Mutating a nanobody against a Photorhabdus tail fiber protein

The target was the putative tail fiber protein gp53-like C-terminal domain-containing protein from Photorhabdus.

Target sequence: MINIAENTALKAVNGWWKCGDTGIIYQWGYNPKAGPGQNTITYPIPFPTACLSMQVSVYANAIPADNYSTVYEFNSTSAVIGRDNLGSYWFAIGY

Starting nanobody, numbered sequentially along the chain: QVQLQESGGGLVQAGGSLRLSCAASGNTFSLKAMGWYRQAPGKEREFVAAINEEGNTAYADSVKGRFTISRDNAKNTVYLQMNSLKPEDTAVYYCASIGSDYWGQGTQVTVSS

This is the structural model for those sequences.
Amino acid sequence: MINIAENTALKAVNGWWKCGDTGIIYQWGYNPKAGPGQNTITYPIPFPTACLSMQVSVYANAIPADNYSTVYEFNSTSAVIGRDNLGSYWFAIGY
Amino acid sequence: QVQLQESGGGLVQAGGSLRLSCAASGNTFSLKAMGWYRQAPGKEREFVAAINEEGNTAYADSVKGRFTISRDNAKNTVYLQMNSLKPEDTAVYYCASIGSDYWGQGTQVTVSS
């Protein structure tokens, strides 16, 4: 019996898409606005093997400033990011 | 602050069914996507099913076709209907909010052969 691998997805602000053929997973979410510091993002689903890339982008819809968000570290289940004081959108690629 | 409480676990024979409930209380306006996860002894916690606030769902391959996640937003409750249960479904099942990282304390499901 040949099993046809299906793509799966949770279409949400914090969600994912998994390619059935390759096992590549895209995950994304929103890290809410808060004071400066570090916080941990837990992915909606763990990557079975590894997170390959973790990116963040500051959501700055009004104030032109030196606002930023940084990635300190990441692994197959979570990432530690820093923020200036604004929220950020993140996305991660892995398998 | 949100609290999640699972219920409905128990012992069931293979081929049987159980329905889990996850009641949310507190500031539930922060809850959007919700999920069920499970952890068997000696294994890592794994994803089971998720549902977004509009009712769109996702399932792990191992449960697809057998489990159904649903929600009743008026009651702030998420359900997991588990049919055609197998011994490998034995685990502690956790309800969680996706994105805001609230977790319940878990409910044991044991499927005997």

All structures and outcomes here were computed, not measured, so they remain unverified predictions.

The first mutant carried G99L in the binder's CDR3, and its predicted engagement of the target fell sharply from that of the starting nanobody, which served as the working design. G99 had only grazed target N14, and with leucine the model could not place the binder reliably. Glycine has no side chain and allows unusual backbone bends, so leucine may have crowded the site or strained the loop.

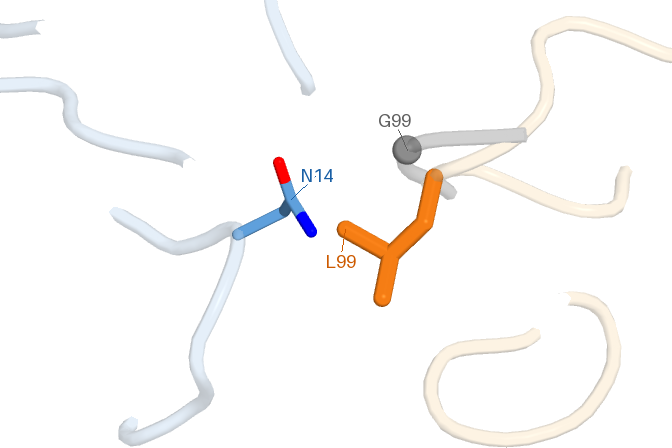
G99L near target N14, overlaid on the earlier pose, with the old side chain in gray, the new one in orange and target residues in blue. Dashes in these pictures mark polar contacts in a single prediction; some don't hold up in repeat predictions, and the text doesn't count them.

The next mutant paired I51R in CDR2 with I98D in CDR3, and was predicted to be far worse than the working design. Binder I51 had just brushed target L10, while I98 had rested against target N14 and P44. No dependable pose emerged. Both mutations replaced hydrocarbon with charge, which is costly to bury, though either could have caused the loss.

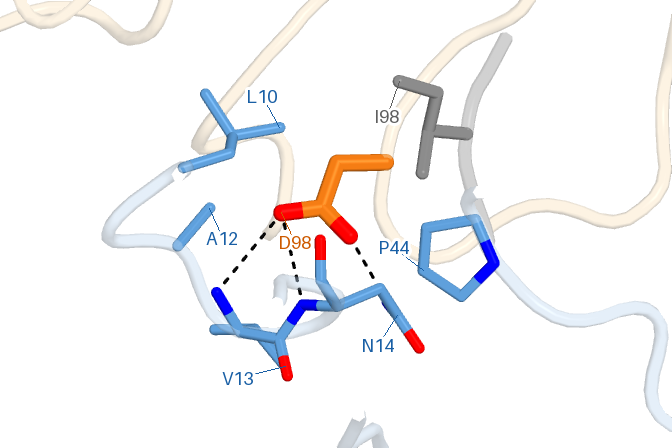
I98D with target L10, A12, V13, N14 and P44.

Changing the binder by N52E in CDR2 greatly impaired modelled binding. N52 had made a hydrogen bond to the backbone of target K11, and the mutant's position was uncertain. An acid near a lysine can look attractive, but this contact was with the main chain. Glutamate is longer than asparagine and cannot donate a hydrogen bond, so it probably could not fill the same role.

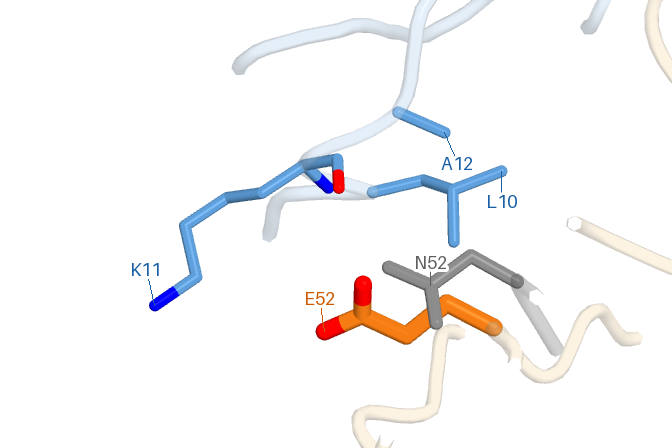
N52E with target L10, K11 and A12.

With T57Y in CDR2 and D101H in CDR3, predicted engagement waned. Binder T57 and D101 had lain at the fringe of the interface, lightly touching target A9 and T42 respectively. The mutant had no trustworthy pose, and such faint contacts did not explain the decline.

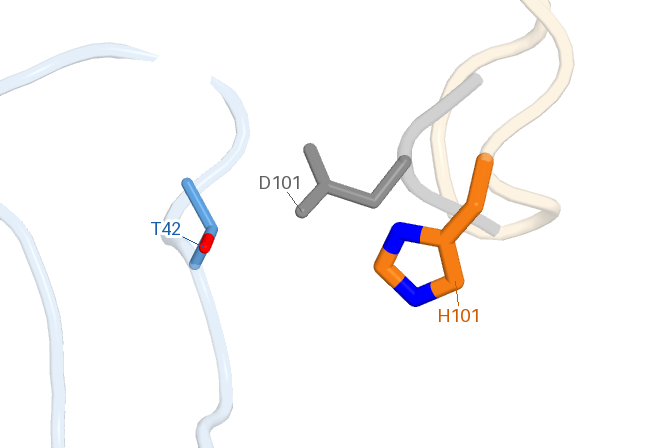
D101H with target T42.

Against the working design, the combination of A50Y in CDR2 and G99R came out far worse in the prediction. Binder A50 had nestled against L10 and W16, hydrophobic residues on the target's strands, and G99 had skirted target N14. The model found no convincing arrangement. Both sites went from tiny to bulky, making crowding plausible at either.

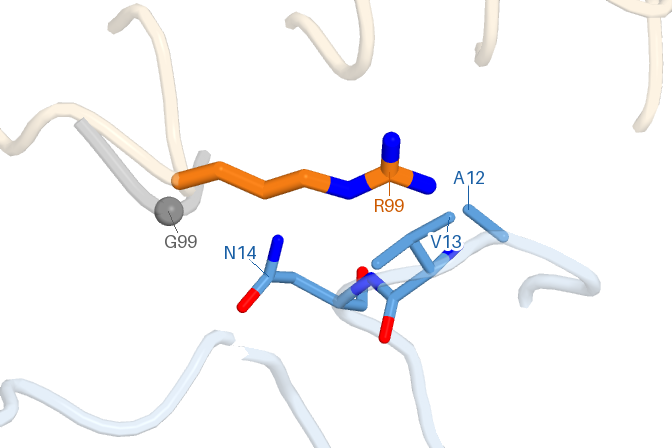
G99R overlaid on the earlier pose, with target A12, V13 and N14.

N52L and I98F were introduced together, and expected binding dropped steeply. The complex became too uncertain to read contacts from. Leucine's side chain could not reproduce the bond from binder N52 to the target K11 backbone. Phenylalanine kept position 98 hydrophobic, but its flat ring may have fitted target N14 and P44 less well than branched isoleucine.

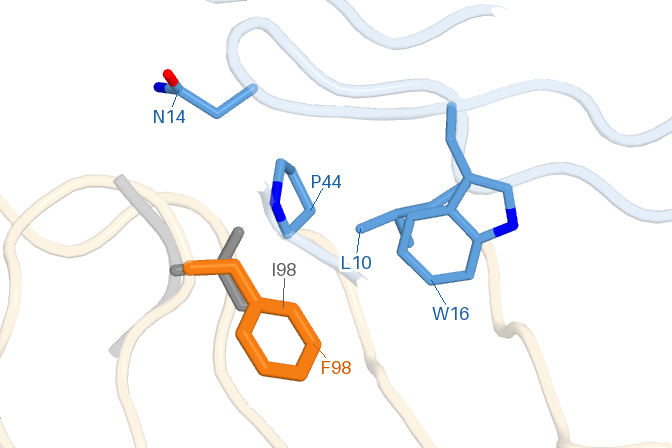
I98F overlaid on the earlier pose, with target L10, N14, W16 and P44.

Predicted engagement by the mutant carrying A50L and T57D, both in CDR2, weakened greatly, leaving no clear pose. Leucine would seem a natural partner for target L10 and W16, but the space that held alanine may have been too tight. The aspartate also brought a charge near target A9, and the two effects could not be separated.

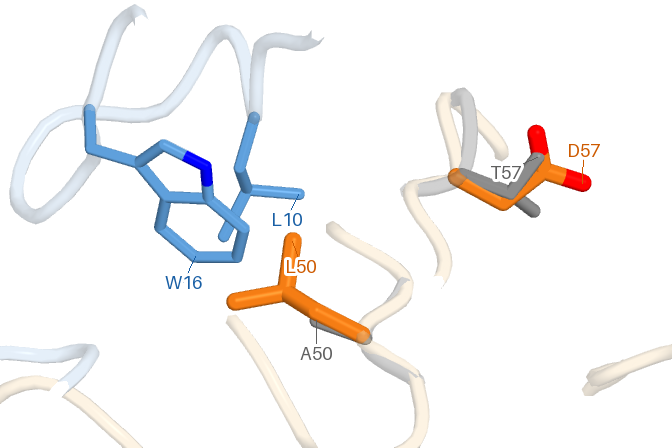
A50L and T57D overlaid on the earlier pose, with target L10 and W16.

A mutant combining N52L with G99Y was computed to be much poorer than the working design. It again lacked the binder's asparagine for bonding to the target K11 backbone, and it put a large ring where glycine had approached target N14. Either might account for the model's failure to settle on a placement.

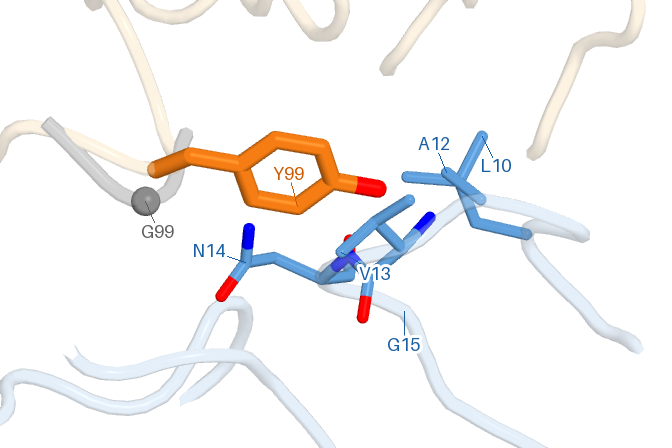
G99Y overlaid on the earlier pose, with target L10, A12, V13, N14 and G15.

The binder next received T57V and G99S, and a large loss of predicted binding followed. The light touches on target A9 and N14 gave way to an unresolved interface. These were modest substitutions, since valine is about the size of threonine and serine is small. Position 99 may have needed glycine itself, although losing the hydroxyl at 57 could also have mattered.

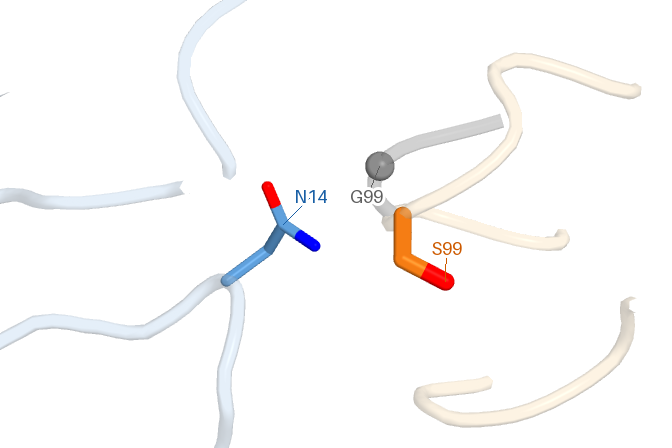
G99S overlaid on the earlier pose, with target N14.

With A33L in CDR1, modelled engagement fell a long way. Binder A33 had made glancing contact with target L10 and A12, and the leucine version could not be positioned with confidence. A light contact need not mean an empty pocket, and there may have been room for little more than a methyl group.

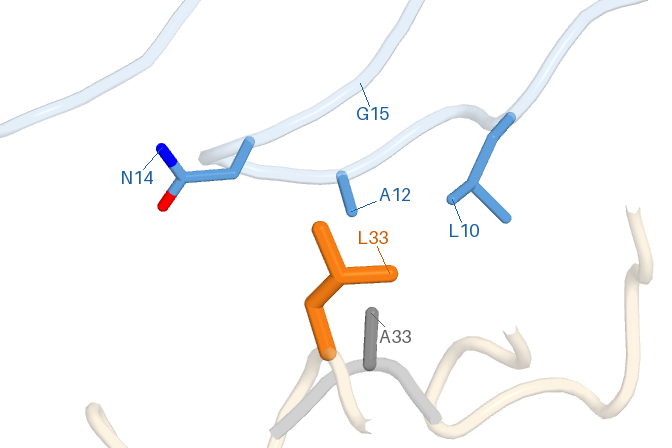
A33L with target L10, A12, N14 and G15.

A58Y, in CDR2, was predicted to leave the binder far behind the working design. Like A50, binder A58 had sat against target L10 and W16. Aromatic rings often pack well on tryptophan, but no credible pose appeared here, suggesting that tyrosine was too large for the available space.

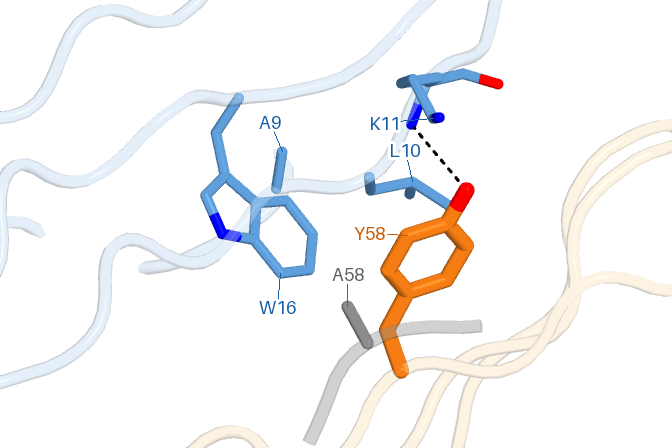
A58Y with target A9, L10, K11 and W16.

Making A50M and I98Q together severely reduced expected binding, and the binder's placement became unclear. Methionine is flexible, yet it demanded much more room than alanine beside target L10 and W16. Glutamine put a polar amide where isoleucine had offered a hydrophobic surface to target P44. Either mismatch could have been responsible.

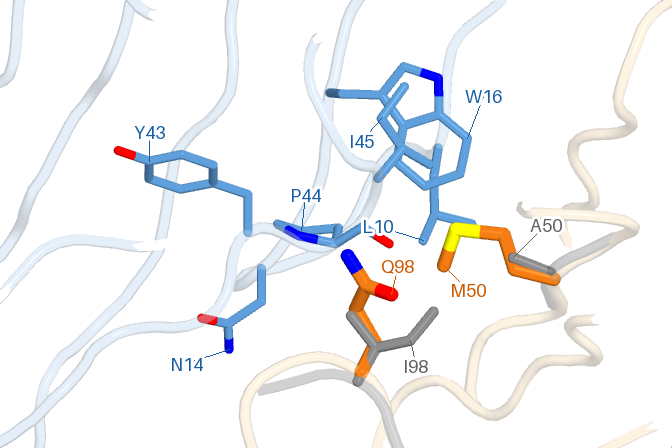
I98Q and A50M overlaid on the earlier pose, with target L10, N14, W16, Y43, P44 and I45.

Predicted engagement by the N52W mutant dropped heavily, with no well-defined complex. Tryptophan can donate a hydrogen bond, but from a bulky ring with a very different reach. Together with the glutamate and leucine results, this suggested that the target K11 backbone needed a short polar partner with asparagine's geometry.

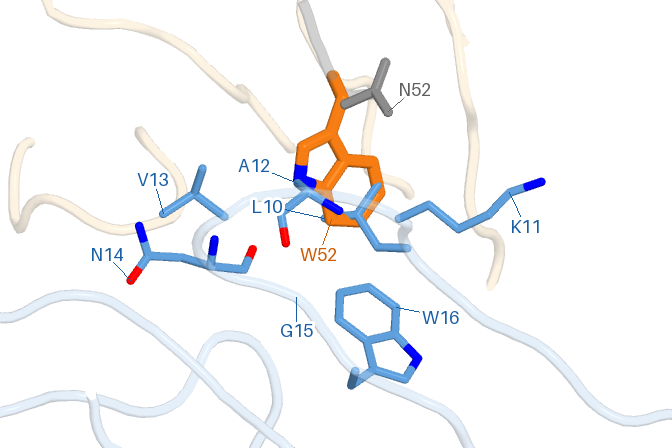
N52W overlaid on the earlier pose, with target L10, K11, A12, V13, N14, G15 and W16.

Set beside the working design, A50S was also computed to be far worse, and its pose was unreliable. Serine adds only a hydroxyl to alanine, so bulk alone was an unlikely explanation. Taken with the tyrosine, leucine and methionine mutants, it implied that the binder residue facing target L10 and W16 from here had to be both small and nonpolar.

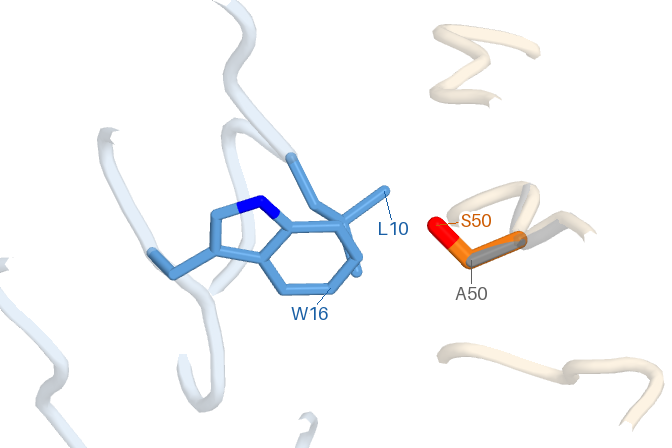
A50S overlaid on the earlier pose, with target L10 and W16.

The binder was then changed by N56D and A58V in CDR2, and predicted binding improved. Binder N56 had scarcely reached target L10, whereas D56 formed a salt bridge with target K11. V58 kept alanine's contacts with target L10 and W16 and added target A9. Elsewhere, binder I98 gained packing against L10, while A50 lost it against W16.

Compact valine apparently fitted where tyrosine had not, and aspartate complemented the lysine's positive charge, but neither mutation could be credited alone. This mutant became the working design.

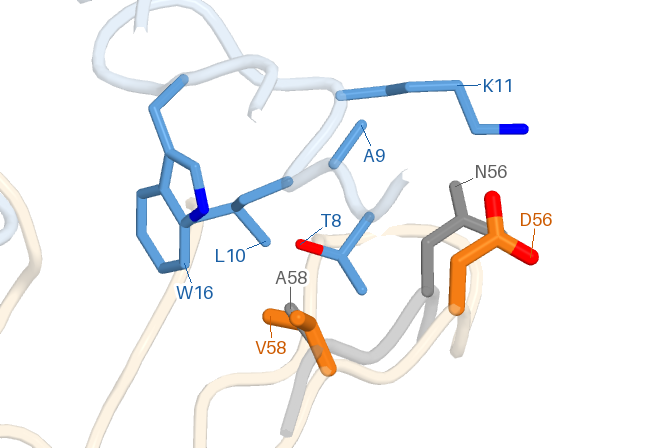
A58V and N56D with target T8, A9, L10, K11 and W16.

Adding K32N in CDR1 and S100T in CDR3 strengthened modelled engagement. Neither lysine nor asparagine at binder position 32 held a steady target contact. S100 had none either, and T100 only skimmed target N14. The clearer changes were indirect, as the backbone of binder I98 gained a hydrogen bond to target N14 and V58 lost its packing on target A9. CDR3 may have settled into a better position, though the contacts did not reveal which mutation helped. Both were kept in the working design.

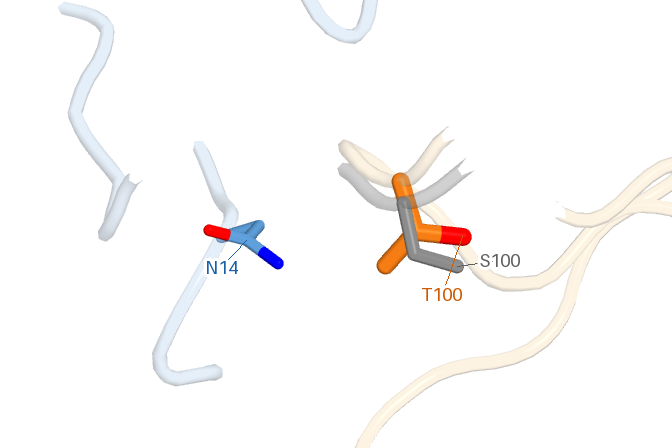
S100T with target N14.

N32D, at the binder position just mutated, was predicted to outperform the new working design. Where asparagine had no lasting contact, aspartate made a hydrogen bond to the backbone of target V13. The two are nearly the same size, but a carboxylate is a stronger acceptor for a backbone NH, which probably helped secure this target loop. With no other mutation involved, the gain belonged to D32, and it was carried forward.

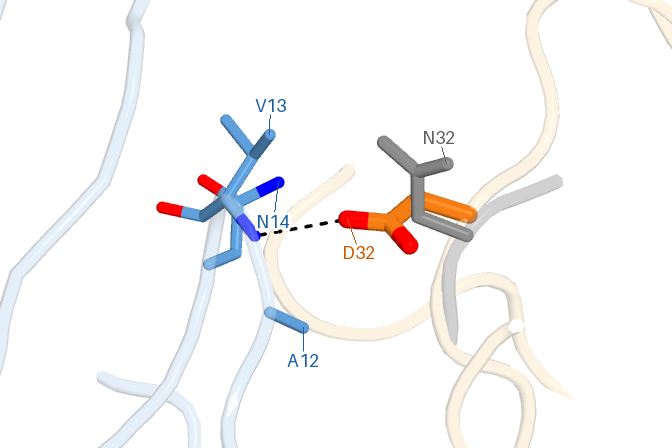
N32D with target A12, V13 and N14.

G99A and T100Y were then made in CDR3, and expected binding suffered badly. Both new residues had made closer contact than the light touches on target N14 they replaced, with A99 pressing against N14 and Y100 against target P32. However, the hydrogen bond from the binder's I98 backbone to N14 disappeared. The added packing may have displaced the loop, consistent with every earlier replacement of G99, although tyrosine could share the blame. The working design stayed as it was.

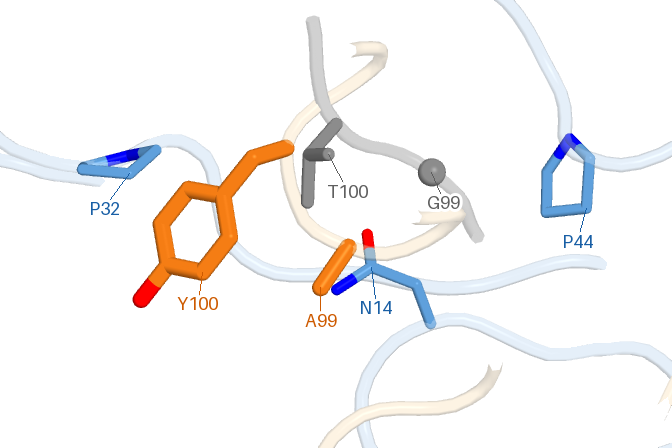
T100Y and G99A with target N14, P32 and P44.

The best design overall was therefore the one produced by N32D, differing from the start by K32D, N56D, A58V and S100T. It was predicted to be far better than the starting nanobody, although its modelled interface was only moderately confident.

Final sequence: QVQLQESGGGLVQAGGSLRLSCAASGNTFSLDAMGWYRQAPGKEREFVAAINEEGDTVYADSVKGRFTISRDNAKNTVYLQMNSLKPEDTAVYYCASIGTDYWGQGTQVTVSS

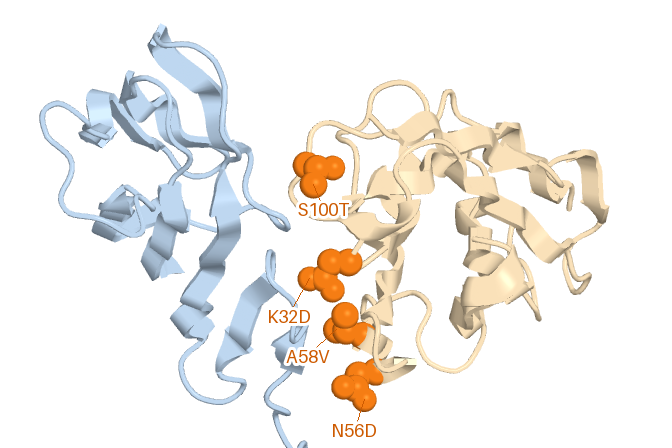
The whole final complex, with the target in pale blue, the binder in pale orange and side chains that differ from the start as orange spheres.

The predictions favored a close hydrophobic fit around target L10 and W16. Binder A33, A50, V58 and I98 all met L10, with V58 also covering W16 and I98 reaching target P44. Alanine was preferred at 33 and 50, and a compact branched side chain suited 58. Isoleucine appeared to suit 98, though its replacements were only tried alongside other mutations. The framework contributed through residues that were never varied, with F47 against target W16 and I45, Y37 hydrogen bonded to the target P44 backbone, and K64 paired with target E6.

Along the target loop from K11 to N14, the model favored short, well-placed polar groups. Binder N52 bonded to the K11 backbone, D56 met the K11 charge, D32 bonded to the V13 backbone, and the I98 backbone bonded to N14, with G99 and T100 following it in CDR3. The predictions argued against bulky residues at binder positions 33, 50, 52 and 58, a hydroxyl at 50, and replacing N52 or G99. They also gave no support for extra packing that came at the cost of the hydrogen bond to target N14.